Client: An aspartate on a target helix sits among several binder side chains. The target is a thioesterase domain-containing protein from Emiliania huxleyi, and the binder is a nanobody.

Target: MPLAGITAVRRLCTAARQYPHTVQLQTRWNDNDAFGHVNNVFYYAFMDDAVNAHLIASGVQQTRFVAESSCRYLAPLQYPQPVEVGMGVTRLGRSSVSYAIGIYSHPANAIAGGPTSGGRELCATGTFVHVYVDGAGRPTPMAECTRAALEAIRMDDGSDA

Starting nanobody: QVQLQESGGGLVQAGGSLRLSCAASGNTYSIAYTGWYRQAPGKEREFVASISSYGIMVYADSVKGRFTISRDNAKNTVYLQMNSLKPEDTAVYYCAVYADVSRRIYKVETYWGQGTQVTVSS

Predicted structure:
Amino acid sequence: MPLAGITAVRRLCTAARQYPHTVQLQTRWNDNDAFGHVNNVFYYAFMDDAVNAHLIASGVQQTRFVAESSCRYLAPLQYPQPVEVGMGVTRLGRSSVSYAIGIYSHPANAIAGGPTSGGRELCATGTFVHVYVDGAGRPTPMAECTRAALEAIRMDDGSDA
Amino acid sequence: QVQLQESGGGLVQAGGSLRLSCAASGNTYSIAYTGWYRQAPGKEREFVASISSYGIMVYADSVKGRFTISRDNAKNTVYLQMNSLKPEDTAVYYCAVYADVSRRIYKVETYWGQGTQVTVSS
Repeated sequence: MPLAGITAVRRLCTAARQYPHTVQLQTRWNDNDAFGHVNNVFYYAFMDDAVNAHLIASGVQQTRFVAESSCRYLAPLQYPQPVEVGMGVTRLGRSSVSYAIGIYSHPANAIAGGPTSGGRELCATGTFVHVYVDGAGRPTPMAECTRAALEAIRMDDGSDA
Repeated sequence: QVQLQESGGGLVQAGGSLRLSCAASGNTYSIAYTGWYRQAPGKEREFVASISSYGIMVYADSVKGRFTISRDNAKNTVYLQMNSLKPEDTAVYYCAVYADVSRRIYKVETYWGQGTQVTVSS
């Protein structure tokens, strides 16, 4: 069935949104709401934690603020599910950066990075926009080291931009 | 203020293991990220590993697969388990914490420990 195999590969190449940077995070008991699911507010915390973990590990010290963020909720999460956050930079301006982010769950008994890591489910997509600023809070050019850290996780905007 | 105390350094043979500890005290509720750095003589301090409040772990390529960062929240302590040690891992290891990360305006205060010596002999 060579045509079926070609079709499957083409779907993965054209439809898949592969993030150049992925991290694993631990859900916390206190993030659950009364219905046993992670409260929607904490999806933003996951995205924020993942973006800033990359920046800290890359040595980025430059002050910035969140100009915009969004989250589209697709499926519930619950403690203690392992969570995978994929992220990449879709636009990189003089002072601003836009991220695309995917939040995935794994079955509750899965070990992140183990044999079942391919069983993930997309639970949310989101965006973050940072603007780098000076001491007065006005937009300022990114430092070269900041830009390098962001270029390292650059991705095409496959959603048509 | 956050105070940090590293421990667990020492002399070890190549291929051996050590576990470093970074115990935090003071205003620990403000800690967003904890990291390990190292500095060999004549070299710049370099990133080794970090762990975030949600348990996101990041490793430098040179240590990936050999070192593991972990956290015990009850003790306010972050650990660095170092396995398969090599002479090039010889350095003073520093713990650093990043505090007061705001949810909208990212401002970071960094607190450093005094360092602990790790020496790996061949």

How do they meet?

Consultant: All structures and effects on binding here come from computer prediction, not laboratory measurement. Numbering each chain sequentially, that aspartate is Asp49. The binder's CDR1 and CDR2 gather around it, while CDR3 pairs with the target strand at Arg64 and Val66.

Client: The first trial is p.Gly55Ala/p.Ile56Pro/p.Tyr106Thr. In CDR2, Gly55 grazes target Gln24, and Ile56 lies against target Val23, Leu25, Asp49, Ala50 and Ala53. CDR3's Tyr106 contacts target Asn52 and pairs backbones with Arg64.

Consultant: This is predicted to be strongly deleterious, with no reliable placement. Proline may distort CDR2 and threonine offers less surface, but neither is tested alone.

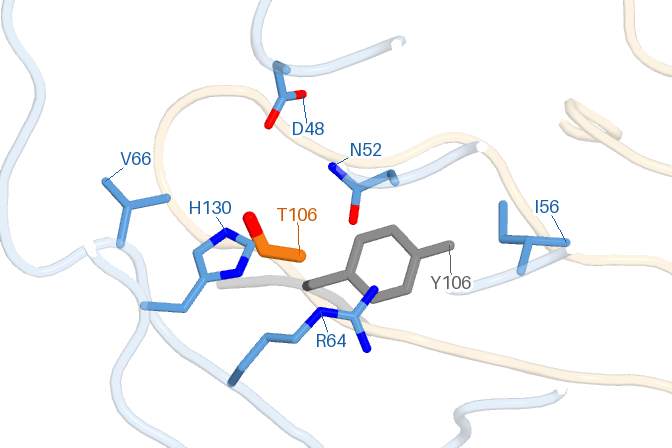
The p.Tyr106Thr swap near target Asn52 and Arg64, with the old side chain gray, the new one orange and target residues blue. Throughout, dashed lines are the polar contacts of just the one model drawn; only those that persist from model to model count as bonds in the text.

Client: Next is p.Tyr33Gly/p.Ser53Asp/p.Ile56Lys/p.Tyr98Trp. CDR1's Tyr33 and CDR2's Ser53 hydrogen-bond to target Asp49. Tyr33 also touches target Asn52, Ala53 and Ile56, the last shared with CDR3's Tyr98.

Consultant: It is far inferior by the score and docks uncertainly. Plausibly, losing a ring, putting an acid beside Asp49 and burying lysine all contribute.

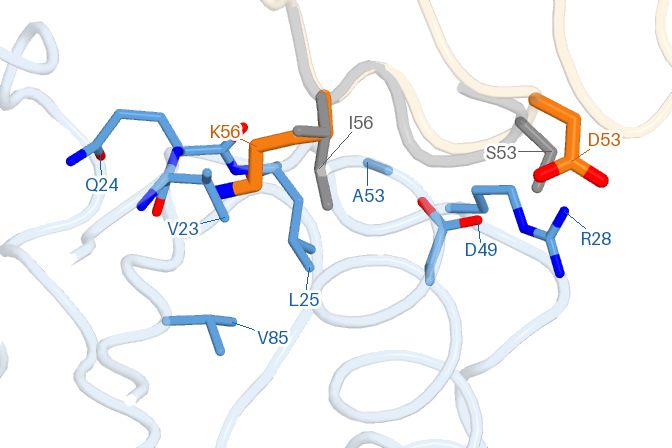
The p.Ile56Lys and p.Ser53Asp swaps, laid onto the earlier pose, near target Val23, Leu25 and Asp49.

Client: What about p.Tyr54Trp/p.Ile56Val/p.Val58Lys/p.Tyr106Lys? CDR2's Tyr54 rests on target Leu25, Ala45, Phe46 and Asp49, hydrogen-bonding to Arg28, Asp31 and the Gln26 backbone. Val58 touches target Ala57.

Consultant: The set is predicted to be heavily deleterious, leaving no trustworthy pose. Tryptophan may not fit the tyrosine's niche, though the lysines could equally be responsible.

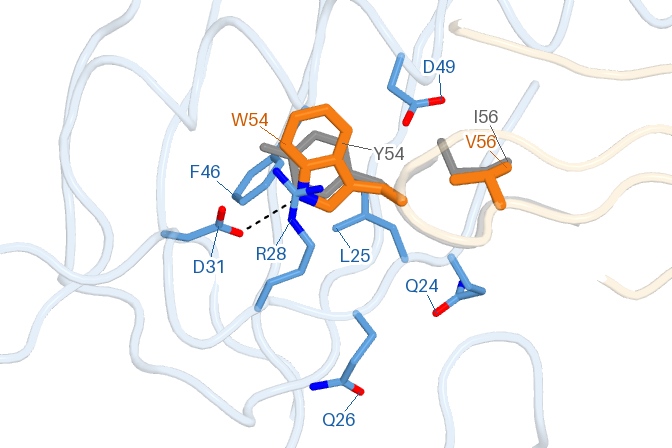
The p.Tyr54Trp and p.Ile56Val swaps near target Leu25, Arg28 and Phe46.

Client: And p.Ser52Gly/p.Tyr54Asp/p.Tyr98Glu/p.Tyr106Trp? Ser52, in CDR2, hydrogen-bonds to target Asp49, and the three tyrosines all pack against the target.

Consultant: Far inferior by the score, with no settled arrangement. The serine hydroxyl goes and acids replace two rings, one beside Asp49, so several causes are plausible.

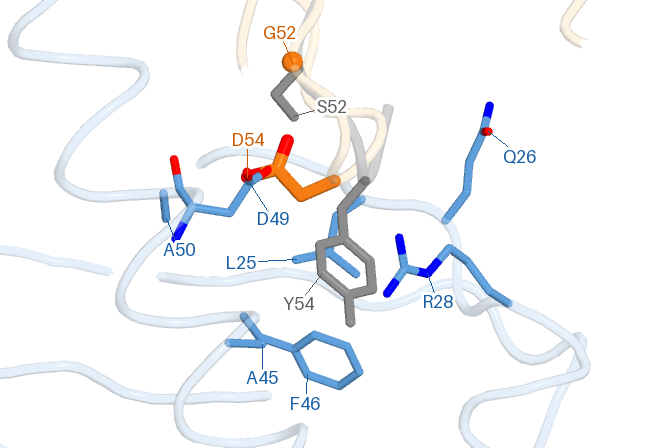
The p.Tyr54Asp and p.Ser52Gly swaps, laid onto the earlier pose, near target Phe46 and Asp49.

Client: Take p.Val58Trp alone, where valine touches target Ala57.

Consultant: That swap is predicted to be severely deleterious, and the docking becomes uncertain. The broad double ring may be awkward against this helix.

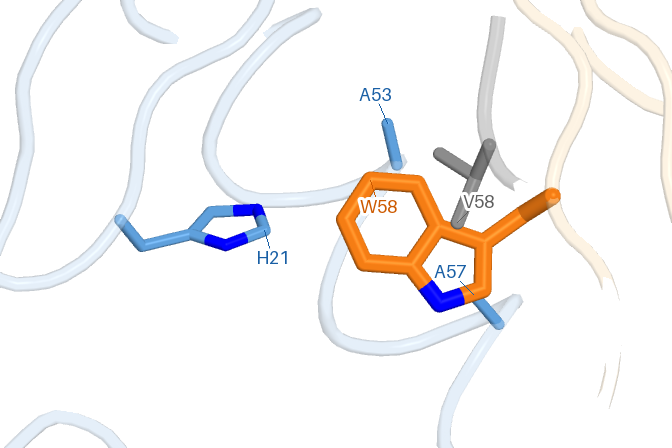
The p.Val58Trp swap near target His21, Ala53 and Ala57.

Client: Then p.Tyr54Ile/p.Ile56Val/p.Arg104Lys? Besides the two CDR2 anchors, this changes CDR3's Arg104, which leans on target Phe65 and pairs backbones with Val66.

Consultant: By the score it is much inferior, and no convincing complex forms. Losing Tyr54's ring and hydroxyl is the most drastic change, making it a suspect.

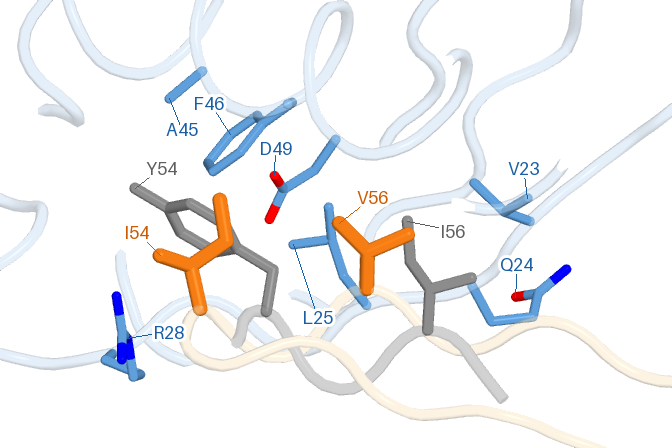
The p.Tyr54Ile and p.Ile56Val swaps near target Val23, Leu25 and Phe46.

Client: How does p.Tyr54Lys do by itself, replacing the ring on target Ala45 and Phe46?

Consultant: It is predicted to be strongly deleterious, without a dependable pose. Despite nearby target acids, a flexible, charged chain apparently cannot replace that flat packing surface.

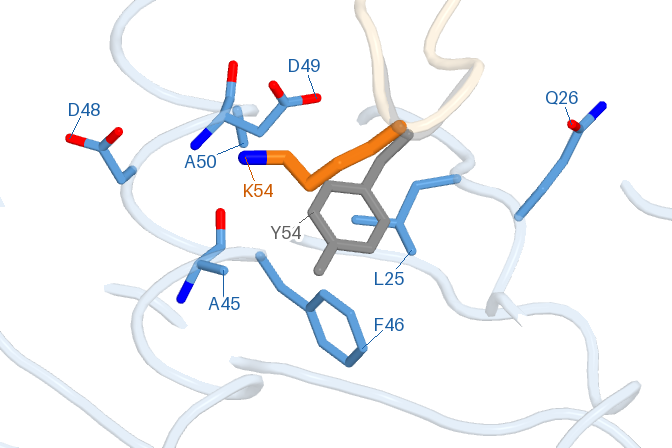
The p.Tyr54Lys swap, laid onto the earlier pose, near target Ala45, Phe46 and Asp49.

Client: And p.Ser52Asp, at the serine bonded to target Asp49?

Consultant: Far inferior by the score, with placement again unresolved. A hydrogen-bond donor becomes a carboxylate facing another carboxylate, so repulsion is likely.

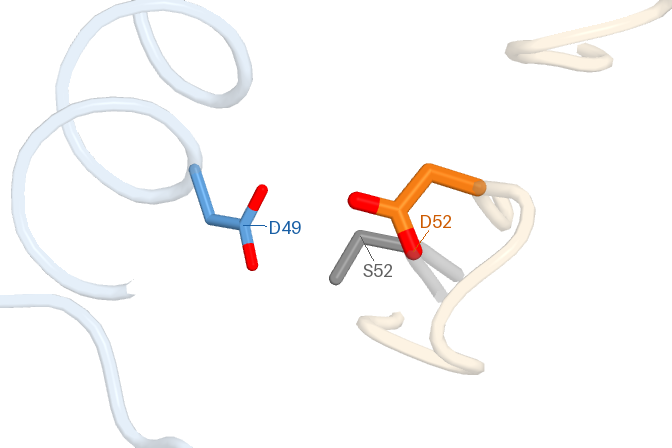
The p.Ser52Asp swap near target Asp49.

Client: Consider p.Ser53Ala/p.Tyr54Leu/p.Gly55Leu/p.Val58Leu. These CDR2 residues meet the target at Asp49, the Phe46 niche, Gln24 and Ala57, respectively.

Consultant: Together they are predicted to be highly deleterious, yielding no credible pose. Extra hydrophobicity probably cannot compensate for lost shape and hydrogen bonds. The starting design remains the incumbent.

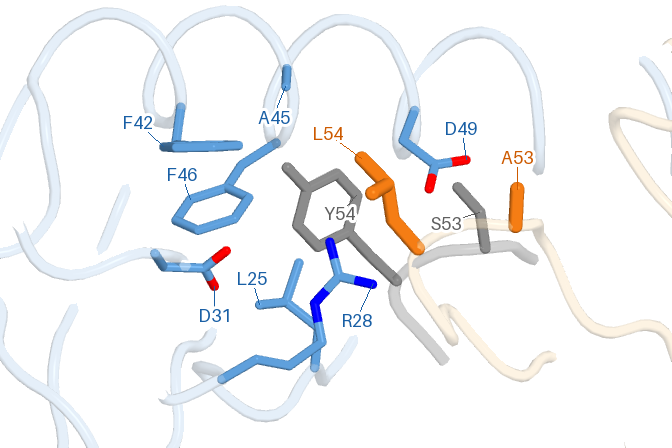
The p.Tyr54Leu and p.Ser53Ala swaps near target Arg28, Phe46 and Asp49.

Client: Next is p.Tyr33Phe/p.Val58Glu/p.Thr110Val. Tyr33 bonds to target Asp49's side chain and backbone, Val58 touches target Ala57, and CDR3's Thr110 has no lasting contact.

Consultant: This is predicted to be beneficial and becomes the incumbent. Phe33 keeps the helix packing without the hydrogen bonds, and Ser53 also lets go of Asp49. Glu58 hydrogen-bonds to target His21 and lies against Ala53 and Ala57, while Val110 stays clear. The His21 bond may help, but credit belongs to the set.

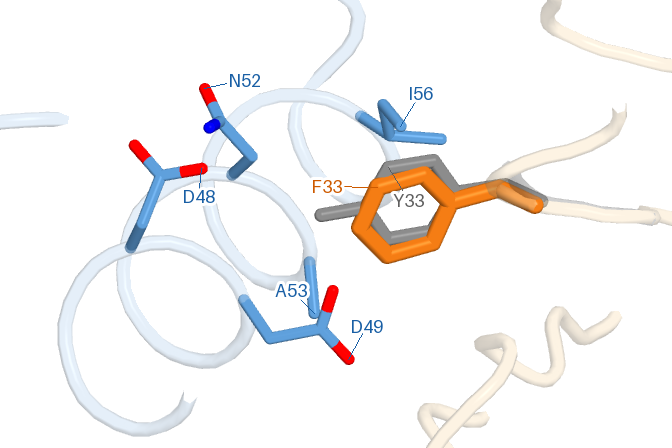
The p.Tyr33Phe swap near target Asp49, Asn52, Ala53 and Ile56.

Client: On that incumbent, what about p.Ser53Arg/p.Ile56Val/p.Ile105Leu/p.Val108Tyr? Ser53 now only brushes target Arg28 and Asp49, and Ile56 covers the Val23 and Leu25 patch. In CDR3, Ile105 skims target Thr63 through Phe65, and Val108 has no regular partner.

Consultant: It is superior by the score, so all four carry forward. Arg53 makes a backbone hydrogen bond with target Arg28, and Val56 keeps isoleucine's partners. Leu105 packs against target Thr63 and pairs backbones with Arg64, while Tyr108 reaches target Ile56. The wider CDR3 contact may outweigh Tyr54 losing its Arg28 bond and Phe33 leaving Asp49. Valine at 56 is evidently tolerable here, despite appearing in earlier inferior sets.

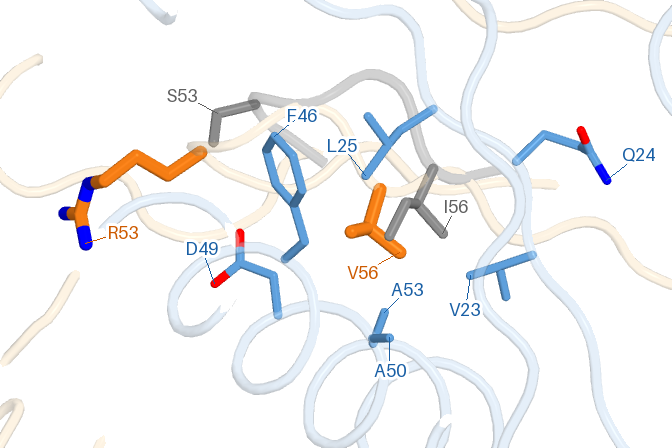
The p.Ile56Val and p.Ser53Arg swaps near target Val23, Leu25 and Asp49.

Client: Then p.Val56Arg/p.Arg103Lys/p.Arg104Tyr? Val56 sits on target Val23, Leu25 and Ala50. CDR3's Arg103 has no stable contact, and Arg104 now just grazes target Arg64 and Phe65.

Consultant: The trial is predicted to be sharply deleterious, with no reliable docking. A long, charged side chain on that nonpolar patch is the likeliest cause, though it is not isolated.

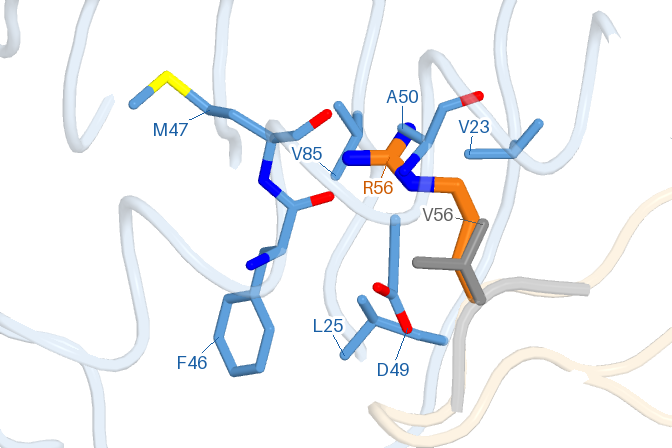
The p.Val56Arg swap, laid onto the earlier pose, near target Val23, Leu25 and Ala50.

Client: What about p.Ser52Leu? The serine both packs against and hydrogen-bonds to target Asp49.

Consultant: Much inferior by the score, and the pose becomes doubtful. Leucine cannot donate that bond and probably crowds the helix. Together with the aspartate result, this suggests a need for a small donor.

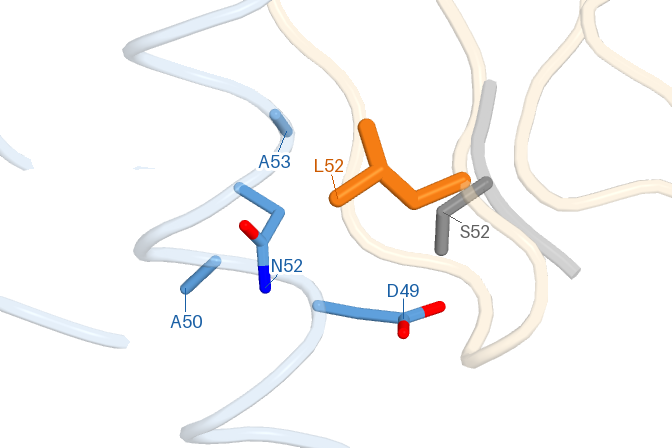
The p.Ser52Leu swap, laid onto the earlier pose, near target Asp49 and Ala53.

Client: And p.Tyr29Ser, at a CDR1 residue with no persistent target contact?

Consultant: It is predicted to be beneficial, giving a new incumbent. Ser29 also stays off the target. Elsewhere, binder Lys107 gains contact with target Thr63, and Tyr106 leaves target Phe65. The contacts do not explain the gain, which may be indirect.

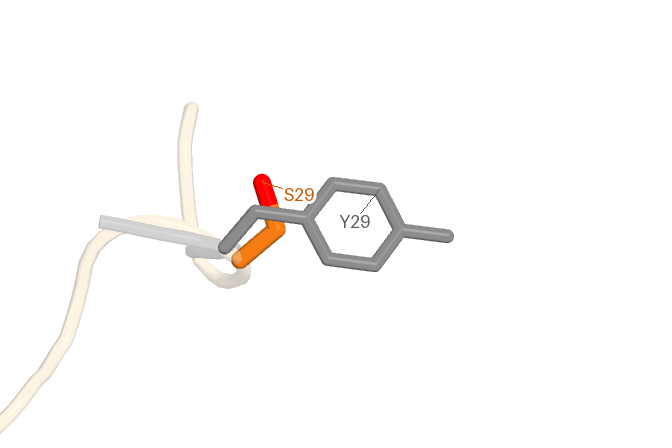
The p.Tyr29Ser swap, with no target residue close enough to draw.

Client: Next comes p.Phe33Gln/p.Gly55Ala/p.Glu58Tyr/p.Tyr106Phe. Phe33 rests on target Asn52, Ala53 and Ile56, Gly55 skirts target Gln24 through Gln26, and Glu58 bonds to target His21. Tyr106 now hydrogen-bonds to target Asp48 and touches Asn52, Arg64 and Val66.

Consultant: This is inferior by the score and is not kept. Gln33 bonds to the backbone of target Ala53 but leaves Asn52, and Ala55 meets target Gln26. Tyr58 bonds to target His21 and His54, so a ring can fit there. Phe106 adds target His130 and backbone pairing with Arg64 but cannot hydrogen-bond to Asp48. Losing that bond, or the ring at 33, may outweigh the new contacts.

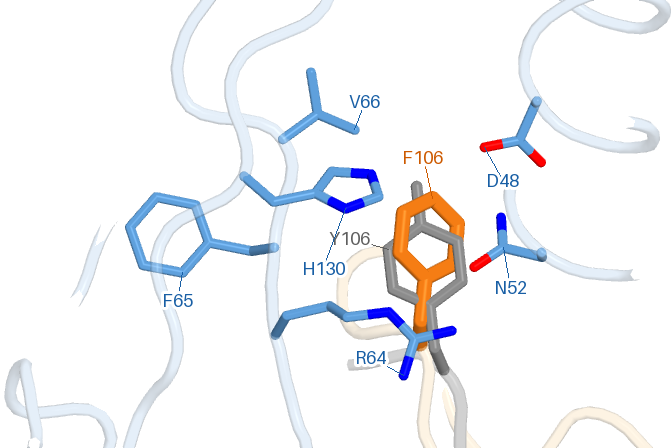
The p.Tyr106Phe swap near target Asp48, Arg64 and His130.

Client: How about p.Ser52Thr/p.Tyr54His/p.Tyr108Gly? Ser52 bonds to target Asp49, Tyr54 now lies against target Phe42, Ala45, Phe46 and Asp49, and Tyr108 covers target Ile56.

Consultant: The combination is predicted to be strongly deleterious. Thr52 and His54 keep their predecessors' contacts, and histidine adds a bond to Asp49. However, Gly108 abandons target Ile56, Leu105 loses its pairing with target Arg64, and Tyr106 its bond to target Asp48. A loosened CDR3 could explain the drop, though no swap is isolated.

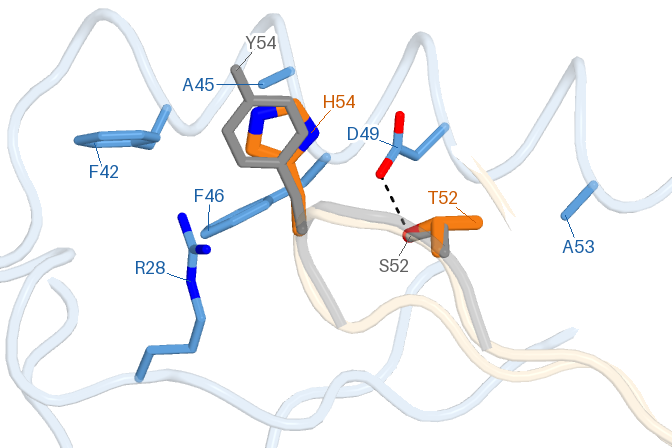
The p.Tyr54His and p.Ser52Thr swaps near target Phe42, Phe46 and Asp49.

Client: Which design stands best overall?

Consultant: The incumbent carrying p.Tyr29Ser/p.Tyr33Phe/p.Ser53Arg/p.Ile56Val/p.Val58Glu/p.Ile105Leu/p.Val108Tyr/p.Thr110Val. It is far superior to the start by the score, and its predicted interface is confident.

Final nanobody: QVQLQESGGGLVQAGGSLRLSCAASGNTSSIAFTGWYRQAPGKEREFVASISRYGVMEYADSVKGRFTISRDNAKNTVYLQMNSLKPEDTAVYYCAVYADVSRRLYKYEVYWGQGTQVTVSS

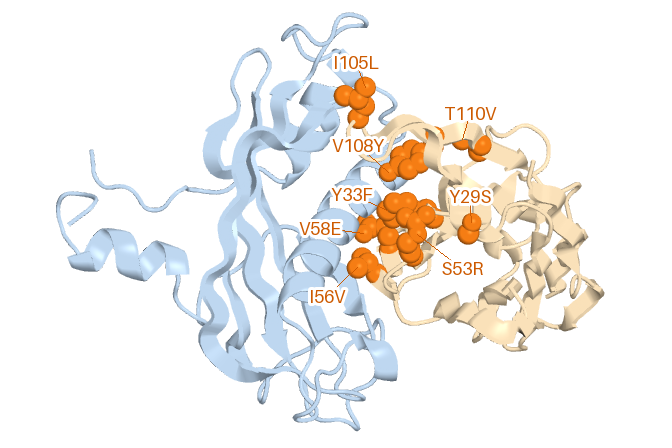
The whole final complex, with the target pale blue, the binder pale orange and side chains that differ from the start as orange spheres.

Client: So what does this target want from a binder?

Consultant: In CDR2, the predictions favor a small hydrogen-bond donor at 52 facing target Asp49, tyrosine at 54 against target Phe42, Ala45 and Phe46, and a compact aliphatic residue at 56 on target Val23 and Leu25. Binder Met57 pairs backbones with target Gln24, and glutamate at 58 reaches target His21.

They also favor binder Phe33, Tyr98 and Tyr108 around target Ile56, Leu105 along the Arg64 strand, and Tyr106 offering its hydroxyl to target Asp48. Most of these preferences rest on combined swaps.

The single swaps argue most clearly against aspartate or leucine at 52, lysine at 54 and tryptophan at 58. Less directly, the predictions discourage proline or positive charge at 56 and stripping the rings from CDR3.